# A Nanobody Interface on a DUF6455 Domain-Containing Protein

The target is a DUF6455 domain-containing protein from Alphaproteobacteria, possibly a single domain of it. Residues are numbered sequentially along each chain.

Target: MMTGTTHKLGDTRRHYWLAVGMADISGADLQRALEEGRITHGDWAGMVERCRGCNWADGCDCWMQTQSAGEATVPRACPNAEMFDAVIGSQSDA

Starting nanobody: EVKLVESGGGLVQPGGSLRLSCAASGSLSSYLFMGWYRQTPGKQRDLVADIYLFGDIYYGDSVKGRFTISRDNTKNTVYLQMNSLKPEDTAVYYCYGTDRKRNEYWGQGTQVTVSS

Computed backbone of the complex, before any changes:
């Protein structure tokens, strides 16, 4: 029986898959960004946590399965959209 | 063909240490999750340690503080440093990996025996 409280955080492994998948399809090279210090491991942990709070996870999963790698723009429904945009933008400034 | 090959098992006295290695046939970046399970005869495999693609680490309660998982991306190898070993740690230790498509891969296992 639900208590009517705030959104329950999603499973960490599932949201790890979703966040990495979103990076892959949008062209955000998270591994390089971490290695070059353009984002921190704390930033990444925050991204996963924000994704875990997302109530669009099922839709996100389905949507990503219809996209080609590197060709998609991150949907504004994604709570990490601005962070992905920033990672992508920093790849161009390098 | 994906292959995970464990090494480093053996016989050790209580309180001793061992270091297990798991060599992957491809880049570690192809796995979202890698780590170690262990199994005693007649029981299911128990999670020992888990390392995620970008470095998040999780341990089973019985090994927390004694075991350390790490990796070397240049050697495509995941390690398990086991300290303060107890007879209860006796098991076959399996390396595993889960790729981006949710496929699971398992090594053949390496025996660790802790006996006085």
């Amino acid at each position: 029986m639900m208590t009517g409280t705030t959104h329950k955080l999603g499973d960490t492994r599932r949201h790890y898959w979703l966040a990495v998948g979103m990076a892959d399809i949008s062209g955000a090279d998270l591994q390089r960004a971490l290695e070059e210090g353009r984002i921190t491991h704390g930033d990444w942990a925050g991204m996963v946590e924000r994704c875990r709070g997302c109530n669009w996870a099922d839709g996100c999963d389905c949507w990503m399965q219809t996209q080609s790698a590197g060709e998609a723009t991150v949907p504004r429904a994604c709570p990490n959209a601005e962070m992905f945009d920033a990672v992508i933008g920093s790849q161009s400034d390098a | 063909e994906v292959k995970l090959v464990e090494s480093g098992g053996g016989l050790v006295q209580p309180g001793g240490s061992l270091r297990l290695s798991c060599a992957a046939s491809g880049s570690l970046s192809s796995y979202l999750f890698m780590g170690w399970y262990r199994q005693t005869p007649g029981k299911q495999r128990d999670l020992v340690a888990d390392i995620y693609l970008f470095g998040d680490i999780y341990y089973g309660d019985s090994v927390k503080g004694r075991f350390t998982i790490s990796r070397d991306n240049t050697k495509n190898t995941v390690y398990l440093q086991m300290n303060s070993l107890k007879p209860e740690d006796t098991a076959v230790y399996y390396c595993y990996g889960t790729d981006r498509k949710r496929n699971e891969y398992w090594g053949q296992g390496t025996q660790v025996t802790v006996s006085s």

Everything said here about structure or binding comes from computation; none of it has been measured in a laboratory.

## CDR3 beside D24 and D61, CDR2 and CDR1 beside R13 and Y16

Round 1 makes two CDR3 mutations, R100H and R102N. Its predicted binding outcome, with the starting design as the reference, is a loss, so the reference stands. In the reference, binder R100 forms a salt bridge with the target's D24, while R102 pairs with D61 and packs against W17. The variant's modelled pose is too uncertain to show what replaces these contacts. The likely problem is that two positive charges facing acidic residues are given up with little put in their place.

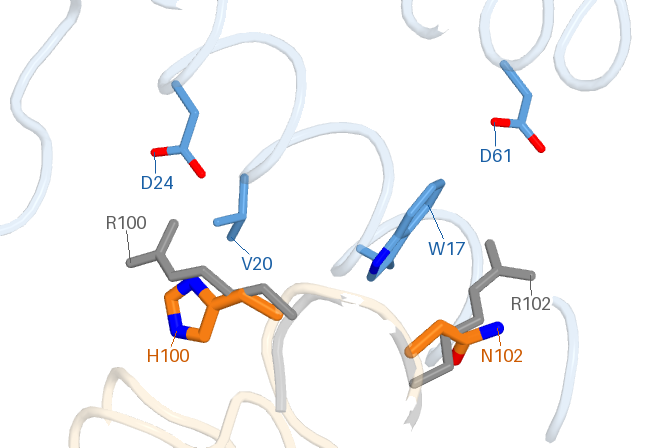
Close-up of R100H and R102N near the target's W17, V20, D24 and D61, with the old side chains gray, the new ones orange and the target's residues blue. Dashes in these pictures mark polar contacts in a single prediction; a bond that most other predictions lack is treated as absent in the text.

Round 2 changes three CDR2 residues: Y52H, F54Y and G55R. The interaction is predicted to lose strength against the reference. Binder Y52 had packed on the target's T12, R13 and Y16. F54 had sat among Y16, L30, Q31, L34 and W44, its backbone hydrogen-bonded to Y16 and H41, and G55 had only grazed Y16. No reliable contacts can be read for the replacements. One plausible cost is the hydroxyl that F54Y brings into mostly greasy surroundings.

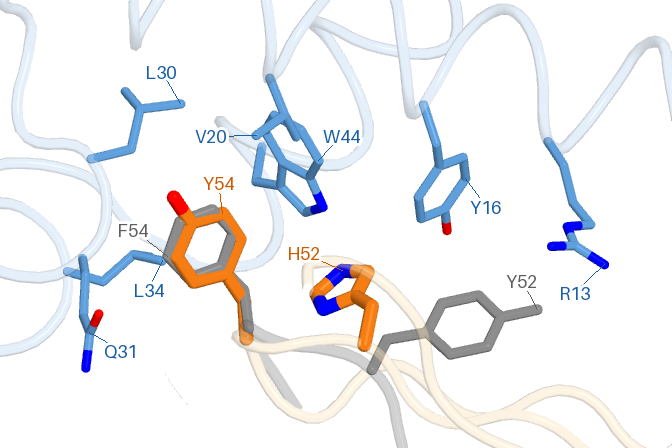
Close-up of F54Y and Y52H, with the target's R13, Y16, V20, L30, Q31, L34 and W44.

Round 3 combines F33M in CDR1, Y52F in CDR2 and D99G in CDR3. In terms of predicted binding, the trio is a step backward from the reference. Binder F33 had packed on the target's R13, Y16 and W17, next to Y52 on T12, R13 and Y16; D99 had made only slight contact with W17. The new arrangement is not predicted clearly. Methionine lacks the aromatic ring that F33 offered this cluster, which may explain part of the loss.

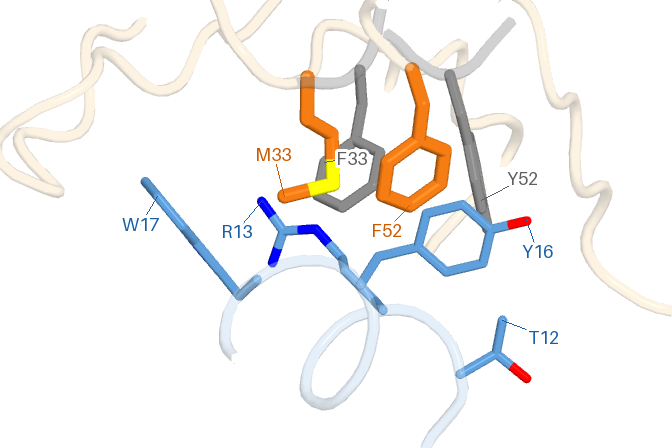
Close-up of Y52F and F33M, with the target's T12, R13, Y16 and W17.

## The pocket around L30, L34 and W44

Round 4 brings F33Y in CDR1, F54L in CDR2, and R100W and K101H in CDR3. This variant is predicted to bind more avidly than the reference, and all four mutations are carried forward. The binder's pose shifts. W100 trades the salt bridge with the target's D24 for packing on V20, L30, Q31, L34 and W44, while H101, where K101 had no steady contact, hydrogen-bonds to D24. L54 now packs on Y16, W44, A45 and V48, keeping its backbone hydrogen bond to Y16. Y33 still packs on R13 and W17, and adds a hydrogen bond to W17. The salt bridge between R102 and D61 disappears. A large aromatic side chain suits the greasy pocket, though the four mutations cannot be credited separately.

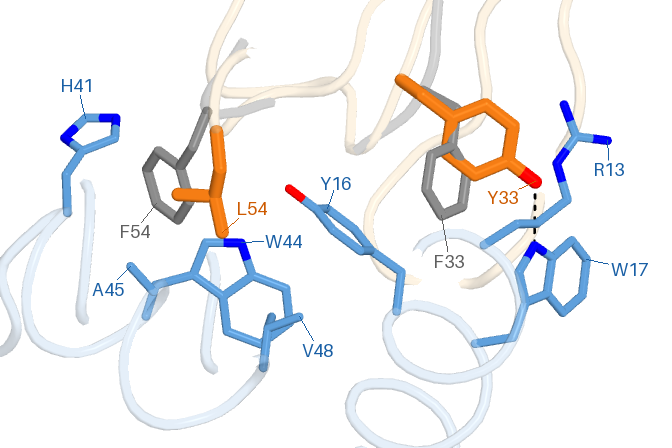
Close-up of F54L and F33Y, the old binder laid onto the new pose, with the target's R13, Y16, W17, H41, W44, A45 and V48.

## D50 on R13, and R102 on W17

Round 5 pairs D50Q in CDR2 with R102Y in CDR3. Set against the round 4 reference, the pair is a large regression in predicted binding. Binder D50 holds a salt bridge with the target's R13. R102, in the shifted pose, packs on W17 and V20, and its side chain hydrogen-bonds to the backbone of W17. The variant's own contacts cannot be read with confidence. Glutamine is neutral and cannot replace the salt bridge, a likely contributor, but the two changes are not separated.

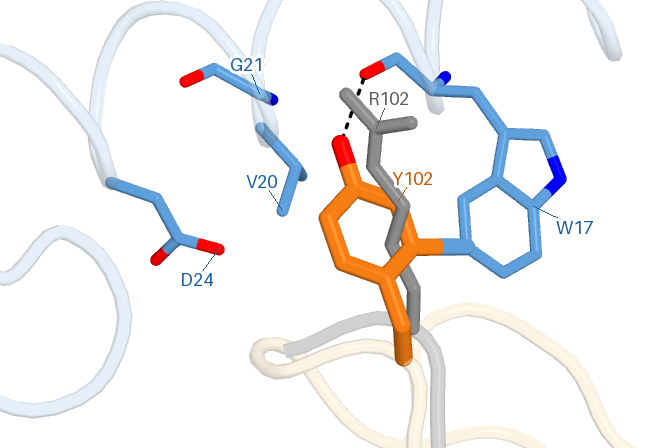
Close-up of R102Y, with the target's W17, V20, G21 and D24.

## CDR1 and position 98 along H41, L34 and W17

Round 6 introduces S29D and Y33F in CDR1 and T98I in CDR3. The predicted outcome relative to the reference is a gain, and the three mutations join the new reference. Binder D29 packs on the target's L34 and hydrogen-bonds to H41, where S29 had no steady contact. F33 loses the hydrogen bond to W17 but packs on Y16 as well as R13 and W17. I98 packs on W17, which T98 had only brushed, and L32 gains W44. Y58 lets go of T12, and L54 of V48. Isoleucine's greasier side chain probably suits W17 better than threonine's, though the gain belongs to the set.

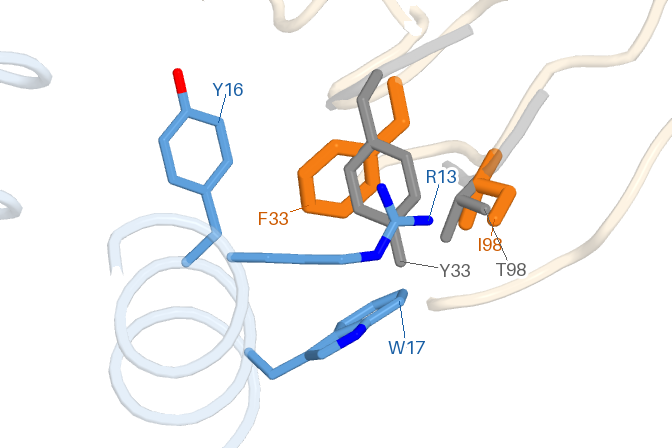
Close-up of Y33F and T98I, with the target's R13, Y16 and W17.

Round 7 replaces four contact residues: F33N, Y52P, L54R and I98N. The interaction is predicted to lose much of its strength against the reference. Binder F33 and Y52 had covered the target's R13 and Y16, with F33 also on W17 and Y52 on T12. L54 had packed on Y16, W44 and A45, and I98 on W17. The variant's contacts remain unresolved. Swapping greasy side chains for polar or charged ones at three of these places would be expected to weaken the packing.

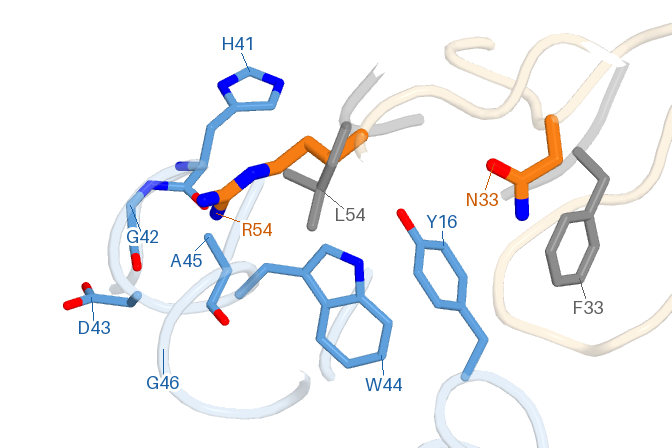
Close-up of L54R and F33N, the variant laid onto the earlier design's pose, with the target's Y16, H41, G42, D43, W44, A45 and G46.

Round 8 combines S30I in CDR1, Y52V in CDR2, and I98P and R102W in CDR3. In terms of predicted binding, it is a large step backward from the reference. Binder S30 had only skimmed the target's Q31 and E35, but Y52 packed on T12, R13 and Y16, I98 on W17, and R102 both packed on W17 and bonded to its backbone. No trustworthy picture of the new contacts emerges. Valine and proline are smaller than the residues they replace, so thinner packing is a plausible cause.

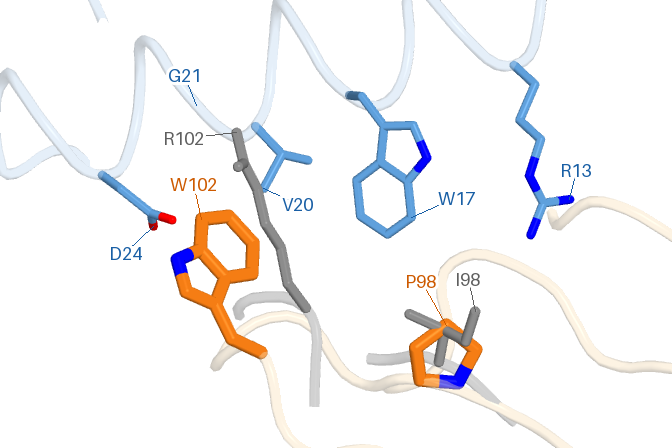
Close-up of R102W and I98P, the variant laid onto the earlier design's pose, with the target's R13, W17, V20, G21 and D24.

## W100 in its pocket

Round 9 tests Y58N in CDR2 with W100H and H101S in CDR3. The variant is predicted to bind far less avidly than the reference. Binder W100 packs on the target's L30, Q31 and W44, whereas Y58 only touches the edge of T12 and H101 sits loosely near D24, D29 and Q31. The replacements have no dependable modelled contacts. Histidine is smaller and more polar than tryptophan, so it probably fills the greasy pocket less well.

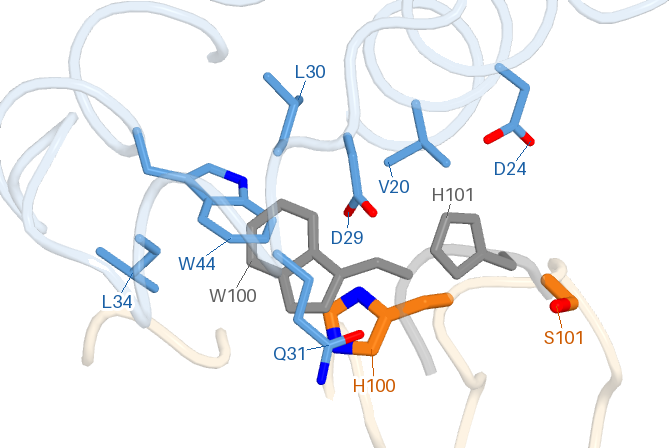
Close-up of W100H and H101S, with the target's V20, D24, D29, L30, Q31, L34 and W44.

Round 10 joins F33Q in CDR1 to W100F in CDR3. Against the reference, this is a large predicted regression. Here the contacts are readable: binder F100 still packs on the target's L30, Q31 and W44, and adds a backbone hydrogen bond to Q31. Q33, however, only grazes W17, where F33 had packed on R13, Y16 and W17. D50 loses its salt bridge with R13, and R102 its bond to the W17 backbone. New hydrogen bonds from S30 to E35 and from Y52 to W17 do not compensate. The contacts point towards the lost aromatic ring at 33, without clearing W100F.

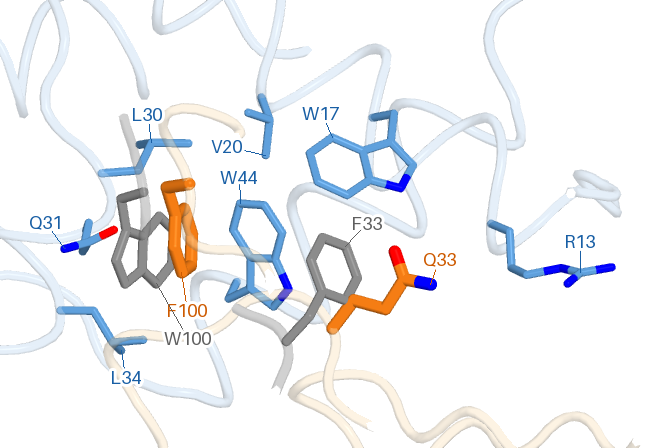
Close-up of W100F and F33Q, with the target's R13, W17, V20, L30, Q31, L34 and W44.

Round 11 makes L32Q, Y52S, W100S and R102Y together. The predicted outcome relative to the reference is a heavy loss. Binder L32 had packed on the target's Y16, V20 and W44, Y52 on T12, R13 and Y16, and W100 on L30, Q31 and W44; R102 had packed on W17 and bonded to its backbone. What the new side chains touch is left unsettled. Serine is far smaller than tyrosine or tryptophan, so lost packing is the simplest inference.

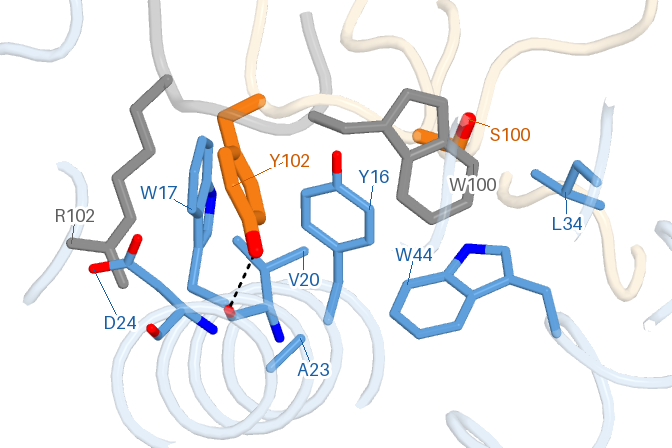
Close-up of R102Y and W100S, with the target's Y16, W17, V20, A23, D24, L34 and W44.

Round 12 changes D29S, L54F, I98S and W100R. The interaction is predicted to become much weaker than the reference. The pose shifts, and binder R100 forms a salt bridge with the target's D24 while R102 pairs with D61, as in the starting design. F54 packs on L30, Q31, L34 and W44, with a backbone hydrogen bond to H41. Yet S29 merely brushes Q31, losing L34 and H41, and S98 barely meets W17. The regained salt bridges apparently do not repay the lost packing, though no single mutation can be blamed.

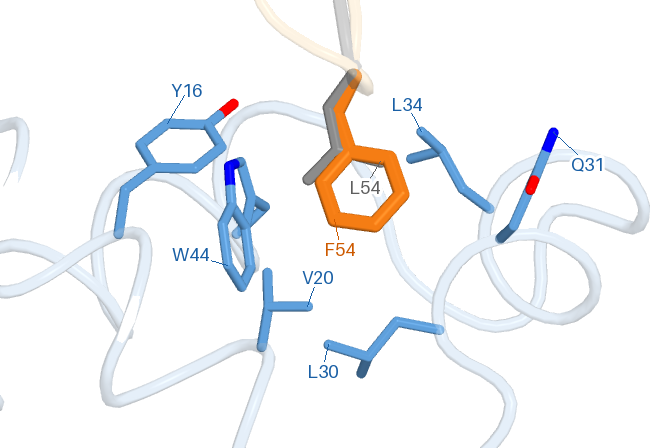
Close-up of L54F, the old binder laid onto the new pose, with the target's Y16, V20, L30, Q31, L34 and W44.

## The CDR1 and CDR2 shoulder

Round 13 combines L32Y in CDR1 with D50N and L53F in CDR2. In terms of predicted binding, it is a step backward from the reference. Binder Y32 keeps the target's Y16 and V20 but loses W44. F53 packs on L34 as well as H41, more than L53 did. N50 has no steady contact, F33 drops Y16 and W17, and D29 loses its hydrogen bond to H41. New hydrogen bonds from Y37 to R13 and Y58 to T12 do not rescue the result. The missing negative charge opposite R13 is a likely part of the cost.

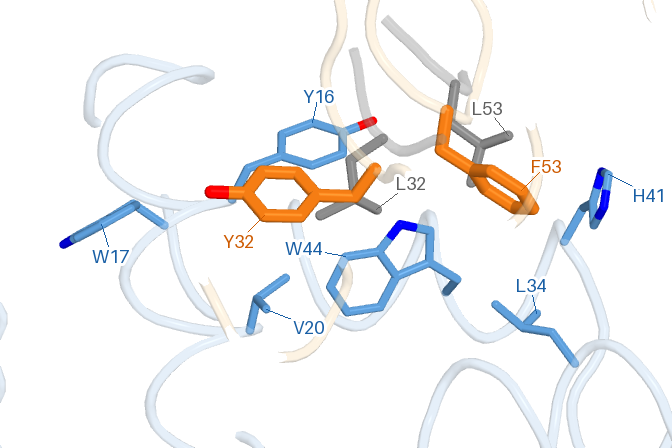
Close-up of L32Y and L53F, with the target's Y16, W17, V20, L34, H41 and W44.

Round 14 makes S30G, L32D, Y52I and R102E. The variant is predicted to bind far less avidly than the reference. Binder L32 had packed on the target's Y16, V20 and W44, Y52 on T12, R13 and Y16, and R102 on W17, while S30 made only passing contact with Q31 and E35. The modelled pose is too doubtful to trace the replacements. Placing a charged aspartate where leucine met greasy neighbours is a probable liability.

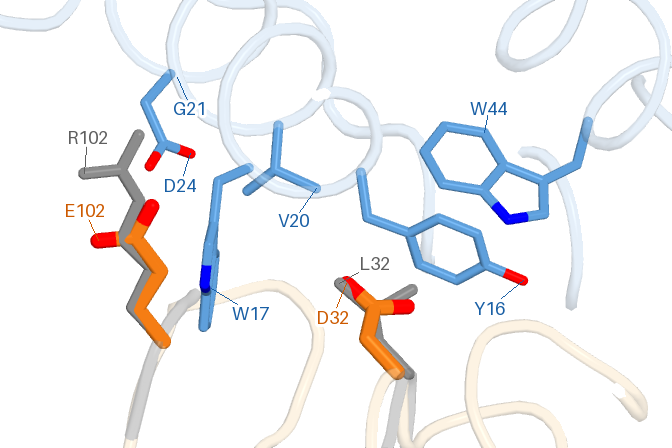
Close-up of L32D and R102E, the variant laid onto the earlier design's pose, with the target's Y16, W17, V20, G21, D24 and W44.

Round 15 pairs F33Y in CDR1 with D50Y in CDR2. Measured against the reference, the pair is a predicted regression. Binder Y33 packs on the target's R13 and hydrogen-bonds to it, but no longer packs on Y16 or W17. Y50 scarcely touches R13, where D50 had a salt bridge, and L32 loses W44. Tyrosine has no negative charge to offer R13, which fits the loss, though F33Y may share in it.

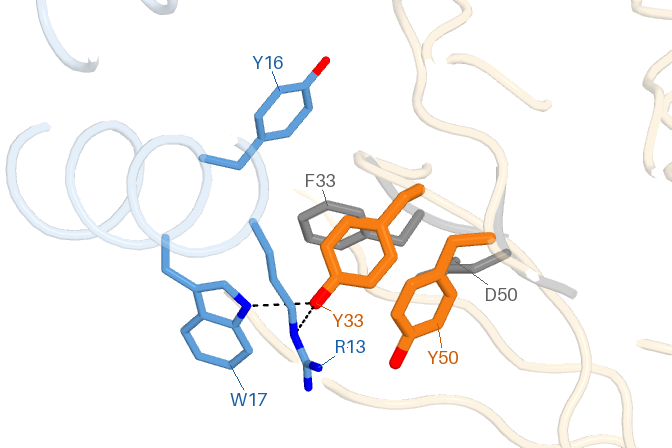
Close-up of F33Y and D50Y, with the target's R13, Y16 and W17.

Round 16 pairs L32I in CDR1 with Y58H in CDR2. The predicted outcome relative to the reference is a gain, and both mutations are carried forward. Binder I32 keeps the target's Y16 and V20 but gives up W44, while H58 loses even Y58's faint contact with T12. The improvements appear elsewhere: L54 reaches H41, W100 adds V20, and H101 hydrogen-bonds to D24. The mutated residues' own contacts do not explain the gain; it may come from this resettling of their neighbours.

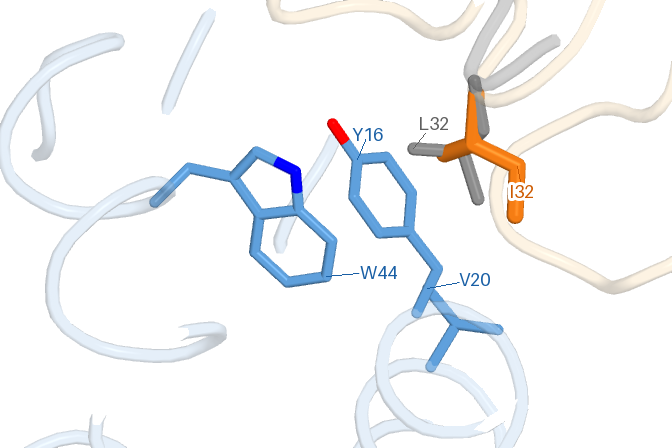
Close-up of L32I, with the target's Y16, V20 and W44.

## D29 and W100 together

Round 17 makes D29S in CDR1 and W100R in CDR3. The interaction is predicted to lose much of its strength against the reference. Binder D29 had packed on the target's L34 and hydrogen-bonded to H41, and W100 had packed on V20, L30, Q31 and W44. The new contacts cannot be assigned reliably. Arginine lacks tryptophan's broad aromatic surface, a likely handicap in this pocket.

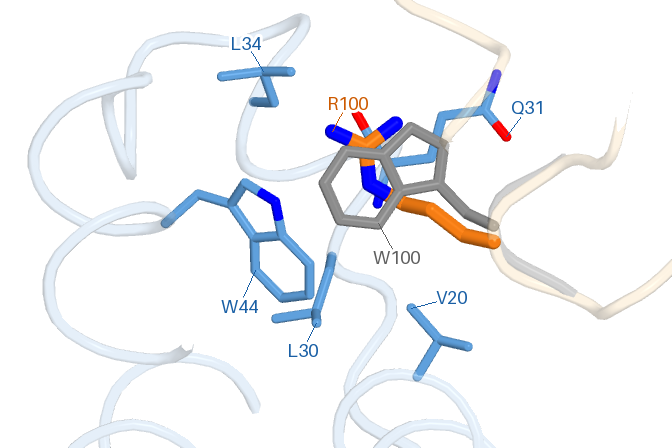
Close-up of W100R, the variant laid onto the earlier design's pose, with the target's V20, L30, Q31, L34 and W44.

## The finished interface

The best design overall is the round 16 variant, predicted to bind far better than the starting design, through an interface modelled with moderate confidence. It carries S29D, L32I, F54L, Y58H, T98I, R100W and K101H.

Final nanobody: EVKLVESGGGLVQPGGSLRLSCAASGSLDSYIFMGWYRQTPGKQRDLVADIYLLGDIHYGDSVKGRFTISRDNTKNTVYLQMNSLKPEDTAVYYCYGIDWHRNEYWGQGTQVTVSS

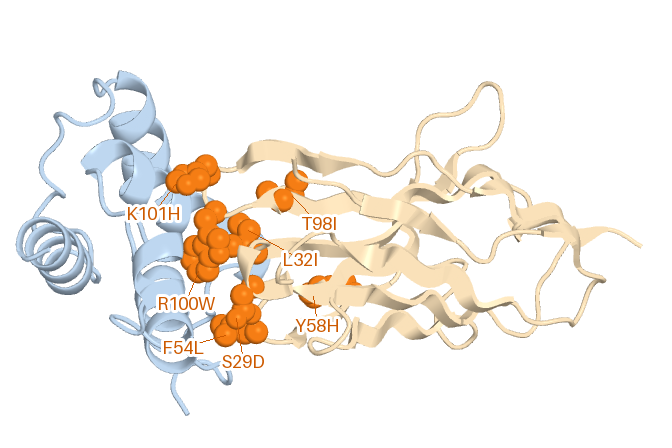
The whole final complex, with the target pale blue, the binder pale orange and the side chains that differ from the start shown as orange spheres.

## What this target wants from a binder

The predictions favor a largely greasy, aromatic binder surface with a few well-placed polar contacts. Position 100 carries the pocket formed by V20, L30, Q31 and W44, and tryptophan is the favored choice; histidine, phenylalanine, serine and arginine all appear in losing combinations. Position 54 favors a greasy side chain, with leucine in the best design, and position 98 favors isoleucine against W17 over small or polar residues. At 33, an aromatic ring looks important: phenylalanine is the safest choice, while tyrosine's record is mixed. Position 32 favors a medium-sized aliphatic residue.

Among the polar positions, D50 should keep its negative charge for R13, since every neutral substitute falls in a losing round. Y52 and R102 are likewise best left alone, although their replacements were never tested singly. D29 for H41 and H101 for D24 are useful supports. The pattern to avoid is trading W100's packing for a salt bridge to D24, or putting polar or charged groups against the greasy patch. Because mutations were mostly grouped, these remain predicted preferences, not proven rules.